Target, a STAS domain-containing protein from Neiella: MKMNWQDSALVTELTKQGNRWLLAGAFDRFSLMSVWPQLKALPTGSDITLDLQKLGRVDSAGLAGLVQLRIKAEQQQVALNFENVPQQLCHMAHLFNVDVLLALPRQNTSEVENS

Starting binder, an antibody Fv: VH: EVKLHQSGAELVNPGASVKISCKAPGYISNFLPMEWVKQRPGHGLEWIGEIWPFVDLANYNEKFKDKATFTADTSSNTAYMQLSSLTSDDSAVYYCAKDDFLYWGQGTTVTVSS VL: DIELTQSPSSMYASLGERVTITCKASQDISNQLNWFQQKPGKSPKTLIYHANKLKDGVPSRFSGSGSGQDYSLIISSLEFEDMGIYYCLQDGSYPFTFGGGTKLELK

Here is the predicted structure of the unmutated complex.
């Protein structure tokens, strides 16, 4: 089945409302390079909240972008906070051992009571 | 602190290829892009491109798209740049850089002989 | 491609002098500007990132200022070890581009 191009693409959009930033659409291997220059432009000394409520698709490239963003924020003394993080992203962060670095909740950490 | 170590100098014939390595230690560094830069005497610095090693995602300066190929081995924390079809214009010092150019490798001199 | 124009291309200055080197971008780069020092036979050394943030271990006589399209590197009191070539780099838009360099020599 041939996919309609418009149906298969999410438009990536970064909206900055003061210290509250909304990242919407896709944050994946196809969108990282287009949004990364705007996303990494953290204002030194700010408290930035990155709201991920409107993310539709994310993959390991998006995860890598968040890892670098966290490291840049620490270097620039920007207090960076992630809100409304999709569960898929939390699972990937745990799988690749970057959940603590990103200050994300651990996923699937419950003990198995019946083995 | 990131310490980048590049492979040694290369003397090569025109038309050959060369592969330069850059090691950036640490698991987390595999999530960060490795930048590649060319410097010729009297020509300043040129950005060749970058590779995000964990996701194997390369982004090339259009000028170098047919000249350079980036690869990475995340198990060894090593990124590579291959330069193909070498000419005298490719004689330069090549640098890797990490973390948005905060850390630089020591450089690899490539000399294309006649 | 964003062009970075550095001024001056070369200059002489005396020890203790305040030195200012400028970098003008062809469009707004939102403080995504870095400054490097390069000495003969050495790799570039990062001084300033994000327009005005001093890298750890760099002497406090170095500072960066500017916004939008216009940026400056300032050496408040020149020391002998500050001679070399200074470059700016924008990493705000692909492809990333460097300025042409400023050679700083002792008068």
């Amino acid at each position: 089945m041939k996919m309609n191009w418009q149906d298969s693409a999410l438009v990536t959009e970064l909206t900055k409302q003061g210290n509250r930033w909304l990242l919407a659409g896709a944050f994946d291997r196809f969108s990282l390079m287009s949004v990364w220059p705007q996303l990494k432009a953290l204002p030194t000394g700010s408290d930035i909240t990155l709201d991920l409520q409107k993310l539709g698709r994310v993959d390991s490239a998006g995860l890598a972008g968040l890892v670098q963003l966290r490291i840049k924020a620490e270097q620039q003394q920007v207090a960076l906070n992630f809100e409304n993080v999709p569960q898929q992203l939390c699972h990937m962060a745990h799988l690749f051992n970057v959940d603590v670095l990103l200050a994300l909740p651990r996923q699937n950490t419950s003990e198995v009571e019946n083995s | 602190e990131v310490k980048l170590h590049q492979s040694g100098a290369e003397l090569v014939n025109p038309g050959a290829s060369v592969k330069i390595s850059c090691k950036a230690p640490g698991y987390i560094s595999n999530f960060l892009p490795m930048e590649w830069v060319k410097q010729r005497p009297g020509h300043g610095l040129e950005w060749i491109g970058e590779i995000w090693p964990f996701v194997d995602l390369a982004n090339y300066n259009e000028k170098f798209k047919d000249k350079a190929t980036f690869t990475a081995d995340t198990s060894s924390n090593t990124a590579y740049m291959q330069l193909s079809s070498l000419t005298s214009d490719d004689s330069a010092v090549y640098y890797c850089a990490k973390d948005d150019f905060l850390y630089w490798g020591q450089g690899t001199t490539v000399t294309v002989s006649s | 491609d964003i062009e970075l124009t550095q001024s001056p291309s070369s200059m002489y200055a005396s020890l203790g002098e305040r030195v200012t080197i400028t970098c003008k971008a062809s469009q707004d780069i939102s403080n995504q500007l870095n400054w490097f020092q390069q000495k003969p036979g050495k790799s570039p050394k990062t001084l300033i990132y994000h327009a005005n943030k001093l890298k750890d271990g760099v002497p406090s006589r170095f500072s960066g200022s500017g916004s939008g399209q216009d940026y400056s590197l300032i050496i408040s009191s020149l020391e002998f070890e500050d001679m070399g070539i200074y470059y700016c780099l924008q990493d705000g838009s692909y492809p990333f581009t460097f300025g042409g360099g400023t050679k700083l020599e002792l008068k």

The site was mostly helical. The heavy chain covered a largely nonpolar surface that included target Met33, Ala64, Val67, Ile71 and Phe96, while both chains met a more polar stretch around target Lys40, Lys72, Gln75 and Gln76. Below, H: and L: mark the binder's heavy and light chains, and unprefixed residues belong to the target. Numbering is sequential along each chain. All structures and outcomes were computed, with nothing measured in an assay. Each step was compared with the parent, meaning the best design up to that point.

The H:Y27M + H:N59V variant was predicted to lose a great deal of affinity. In the parent, H:Tyr27 lay against Phe96 and hydrogen-bonded to its backbone, while H:Asn59 rested on Met33. The variant could not be placed reliably on the target. Methionine lacks tyrosine's ring and hydroxyl, a plausible cost, but the two replacements were not separated. Both were dropped.

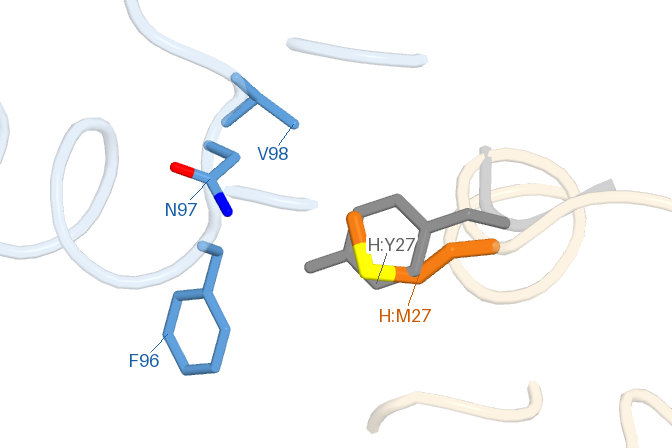
H:Y27M beside Phe96, Asn97 and Val98, with the old side chain gray, the new one orange and target residues blue. Only one of the repeated predictions is pictured each time, with dashes for its possible hydrogen bonds; the description keeps to bonds found in a majority of the models.

For H:P33S, predicted binding deteriorated sharply relative to the parent. H:Pro33, in CDR-H1, had sat against Gln68, and the serine variant gave no trustworthy bound arrangement to compare. Removing proline frees the backbone, which this particular parent may have tolerated poorly, but contacts could not settle the cause. The starting design remained the parent.

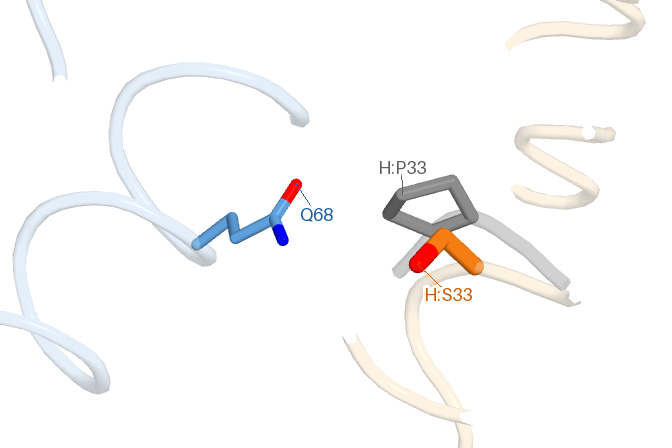
H:P33S near Gln68, with the variant laid onto the parent's pose.

Following H:L32I + L:G92A, the binder was expected to hold the target more tightly. H:Ile32 touched Gln68 and Ile71 just as leucine had, and L:Ala92, like glycine, only grazed Pro37. Elsewhere, H:Leu57 gained contact with target Leu32. Isoleucine branches closer to the backbone and alanine is less flexible than glycine, so either might have steadied its loop. Both were carried forward.

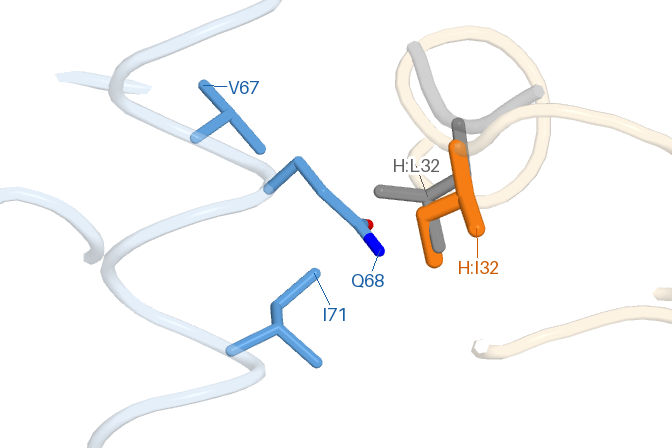
H:L32I with Val67, Gln68 and Ile71.

The computed affinity of H:F31L + L:F96K, set against the parent, came out behind. H:Phe31 had spanned Ala64, Val67 and Val98, whereas the smaller leucine reached only Val67. L:Lys96 put a positive charge near Lys40, which the phenylalanine had merely brushed. The salt bridge from H:Asp100 to Lys40 disappeared, as did the contact between H:Ile28 and Leu101. Reduced nonpolar coverage and charge repulsion were both plausible causes, and neither replacement was kept.

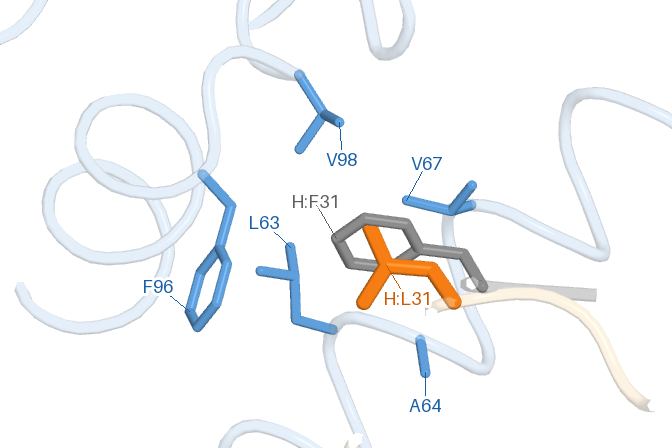
H:F31L among Leu63, Ala64, Val67, Phe96 and Val98.

The H:D56L + L:Y94F variant lost much of its modelled affinity. Position H:56 hardly reached Arg29 with either side chain. L:Tyr94 had leaned on Met33 and Pro37, but phenylalanine found no stable contact, and H:Leu57 came away from target Leu32. The tyrosine hydroxyl may have helped position its ring, or the aspartate may have supported the shape of CDR-H2. The pair was discarded.

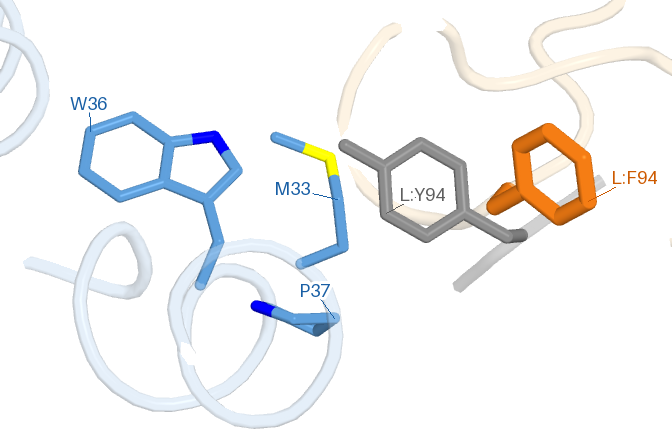
L:Y94F beside Met33, Trp36 and Pro37.

With H:L102F + L:Y94R, predicted binding deteriorated relative to the parent. H:Phe102 settled against Gln75, which leucine had only skimmed, while L:Arg94 kept the tyrosine's contact with Met33 but lost Pro37. New contacts appeared elsewhere with Leu63, Gln76 and Thr44, yet H:Trp52 lost Trp36 and Gln68, and H:Val55 lost Ser60. The additions apparently did not make up for the disturbed packing, and the parent stayed.

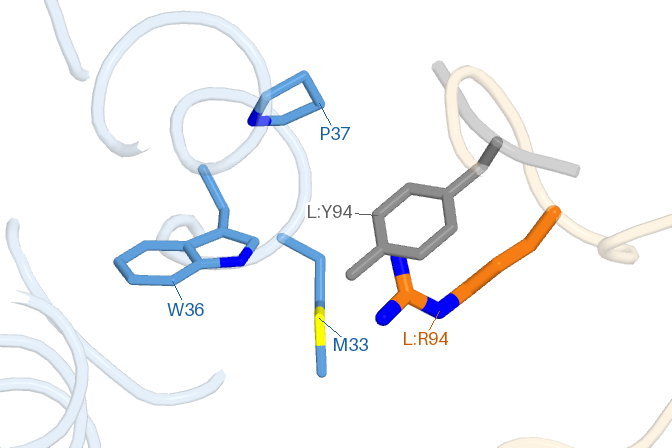
L:Y94R with Met33, Trp36 and Pro37.

Following L:K53L, the binder was predicted to bind more tightly. The lysine in CDR-L2 had made only glancing contact with Thr44 and Gln77, whereas leucine nestled against Thr44 and Gln76. Polar residues also offer carbon surfaces, and a compact nonpolar side chain probably used these better. The replacement was kept, although this model lacked the packing of H:Tyr27 against Phe96 and the salt bridge from H:Asp100 to Lys40.

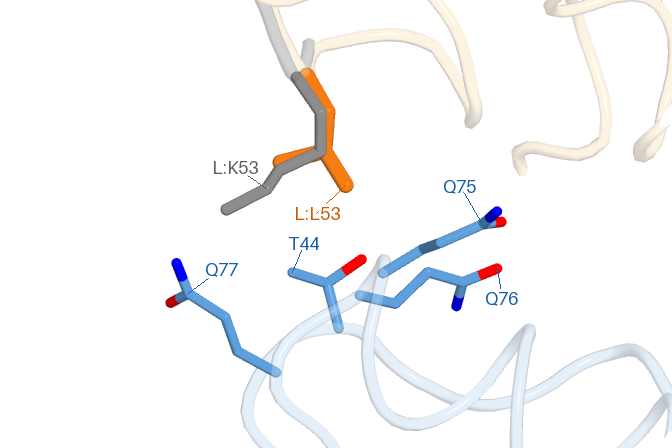
L:K53L among Thr44, Gln75, Gln76 and Gln77.

The modelled affinity of L:F96W came out ahead of the parent's. Phenylalanine had lightly touched Lys40, tryptophan lightly touched both Lys40 and Pro37, and L:Tyr49 gained packing against Gln75. The larger ring may have filled spare room without adding charge, though such faint contacts explained the gain only partly. This variant became the parent.

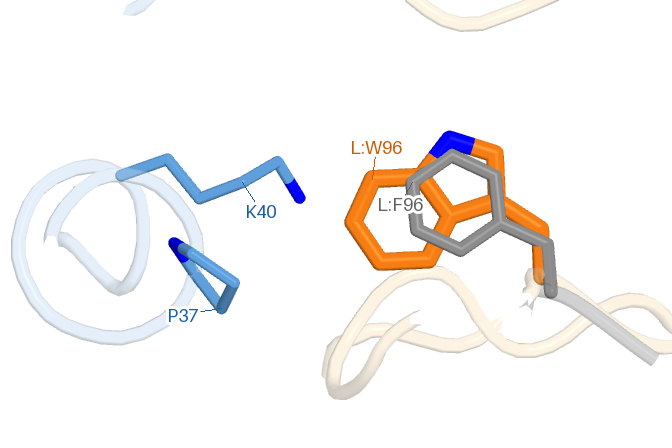
L:F96W beside Pro37 and Lys40.

The H:Y27L + L:W96Y variant was computed to lose affinity. In this parent, H:Tyr27 both lay against target Phe96 and bonded to its backbone, but leucine held no consistent contact. L:Tyr96 formed a hydrogen bond to Lys40 in place of tryptophan's light touches. That bond seemingly failed to offset the loss of H:Tyr27, the smaller ring at L:96, or both, and the pair was dropped.

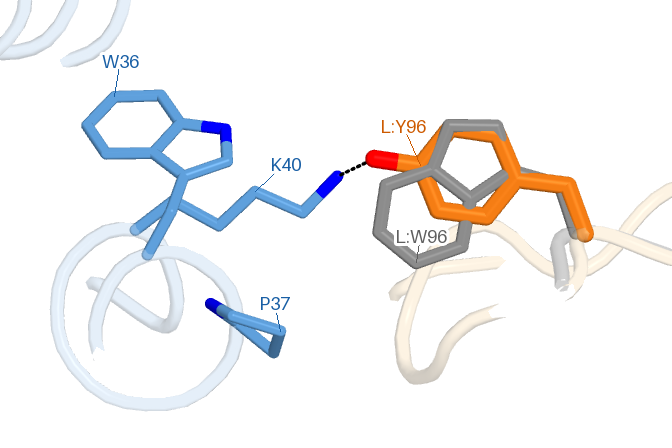
L:W96Y with Trp36, Pro37 and Lys40.

For H:P33S + H:D99L, predicted binding improved over the parent. H:Ser33 hydrogen-bonded to Gln68, where proline had simply rested. In CDR-H3, H:Asp99 had scarcely reached Gln75, while leucine made a nonpolar contact with Ile71. H:Asp100 regained its salt bridge to Lys40, L:Tyr49 added a hydrogen bond to Gln75, and L:Trp96 closed onto Pro37. Both replacements were kept. Serine alone had fared very badly in the starting design, so its effect probably depended on H:Leu99 or on the replacements accumulated since.

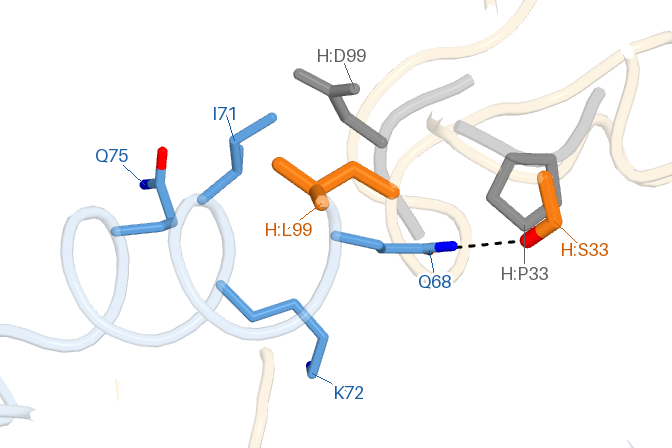
H:D99L and H:P33S with Gln68, Ile71, Lys72 and Gln75.

Following H:F54I + H:D100S, the binder was expected to bind far less tightly. H:Phe54 had met target Phe96, and H:Asp100 had formed salt bridges with both Lys40 and Lys72. No dependable pose emerged for the variant. Since an aromatic contact and a negative charge were removed together, this step could not divide the blame. The parent was retained.

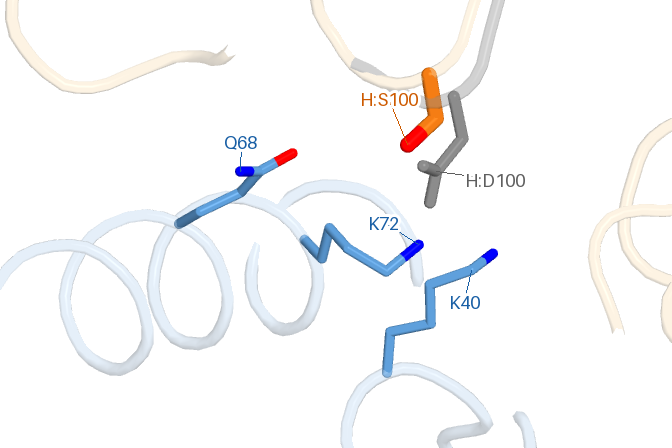
H:D100S near Lys40, Gln68 and Lys72, with the variant laid onto the parent's pose.

The H:L57M variant kept roughly the same predicted affinity. Leucine had contacted Arg29 and Met33, and the longer methionine added target Leu32, but the backbone hydrogen bond from H:Val55 to Arg29 was lost. The two changes may have cancelled out, and H:Leu57 stayed.

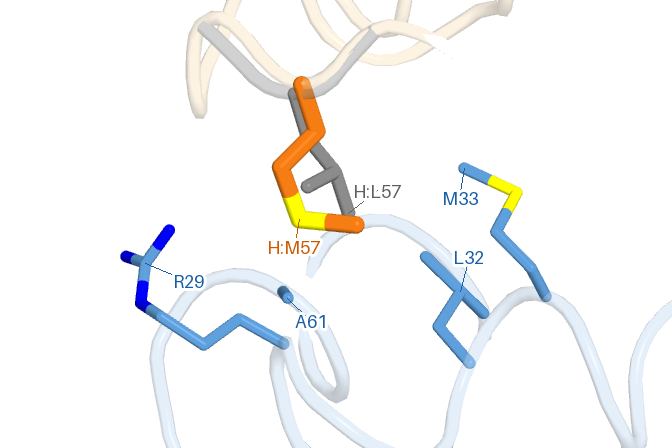
H:L57M among Arg29, Leu32, Met33 and Ala61.

With H:N59E + H:L102I, computed binding persisted essentially unchanged. H:Glu59 made less contact with Met33 than asparagine had, and H:Leu57 also slipped off that residue. H:Ile102 lay against Gln75, as leucine did in this parent. These positions seemed to allow some variation, but the pair was not adopted.

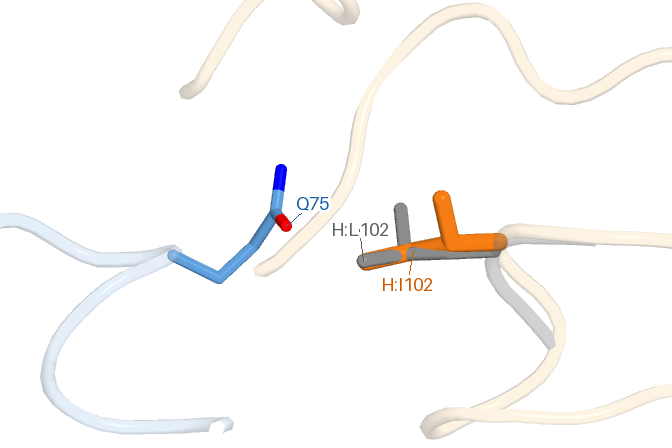
H:L102I beside Gln75.

Following L:A92G, the binder was predicted to bind about as tightly as the parent. Neither residue did more than graze Pro37. This reversal suggested that H:L32I had supplied the gain in the earlier pair, although the background had since changed. L:Ala92 remained in place.

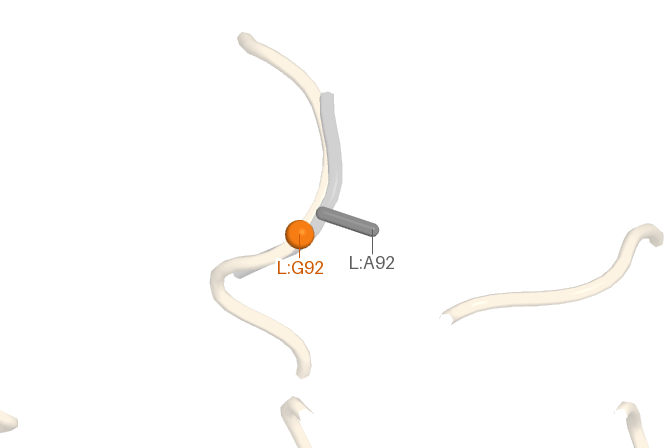
L:A92G, with no target residue close enough to be drawn.

The predicted affinity of H:D100Y, set against the parent, came out far behind. Tyrosine lay against Gln68 and Lys72 but could not replace the salt bridges to Lys40 and Lys72. The binder shifted, with H:Tyr27 losing both its interactions with Phe96 and H:Ile28 leaving Leu101. Together with the H:D100S pair, this pointed to the negative charge as an anchor for the whole pose. The replacement was rejected.

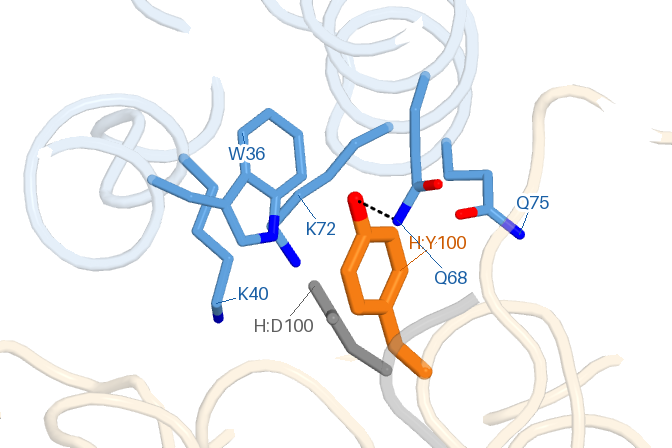
H:D100Y among Trp36, Lys40, Gln68, Lys72 and Gln75.

The best design carried H:L32I + H:P33S + H:D99L + L:K53L + L:G92A + L:F96W. It had a confidently modelled interface and was predicted to bind far better than the start.

Final sequence: VH: EVKLHQSGAELVNPGASVKISCKAPGYISNFISMEWVKQRPGHGLEWIGEIWPFVDLANYNEKFKDKATFTADTSSNTAYMQLSSLTSDDSAVYYCAKLDFLYWGQGTTVTVSS VL: DIELTQSPSSMYASLGERVTITCKASQDISNQLNWFQQKPGKSPKTLIYHANLLKDGVPSRFSGSGSGQDYSLIISSLEFEDMGIYYCLQDASYPWTFGGGTKLELK

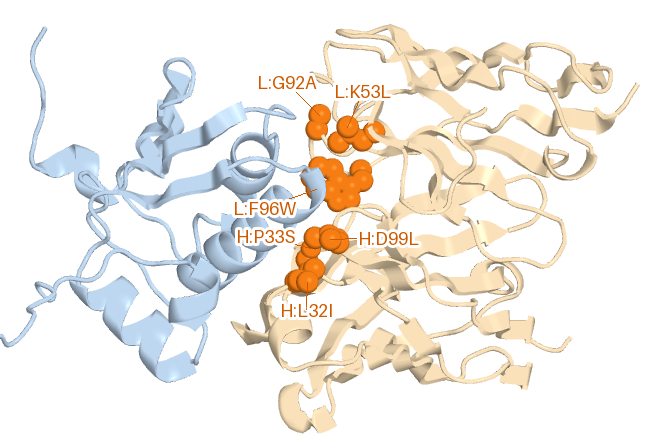
The final complex, with the target pale blue, the binder pale orange and side chains that differ from the start as orange spheres.

Overall, the predictions favored acidic residues facing the target's lysines, most clearly H:Asp100 between Lys40 and Lys72, with the untested L:Asp91 also pairing with Lys40. On the nonpolar surface they favored keeping aromatics: H:Tyr27 and H:Phe54 at Phe96, H:Phe31 across Ala64, Val67 and Val98, and L:Tyr94 at Met33 and Pro37. The evidence for each of those came from paired replacements. H:Trp52 made broad contact across two helical stretches and was never varied.

Around that core, the predictions favored branched nonpolar side chains at H:32 and H:99 against Ile71, leucine at L:53 against Thr44 and Gln76, and tryptophan at L:96 beside Pro37 and Lys40. Serine at H:33 was favored only in the design that also brought in H:Leu99. Positions H:57, H:59, H:102 and L:92 each tolerated some change. They argued against neutralizing H:100 and, less directly, against placing positive charge beside Lys40 or trimming the interface aromatics.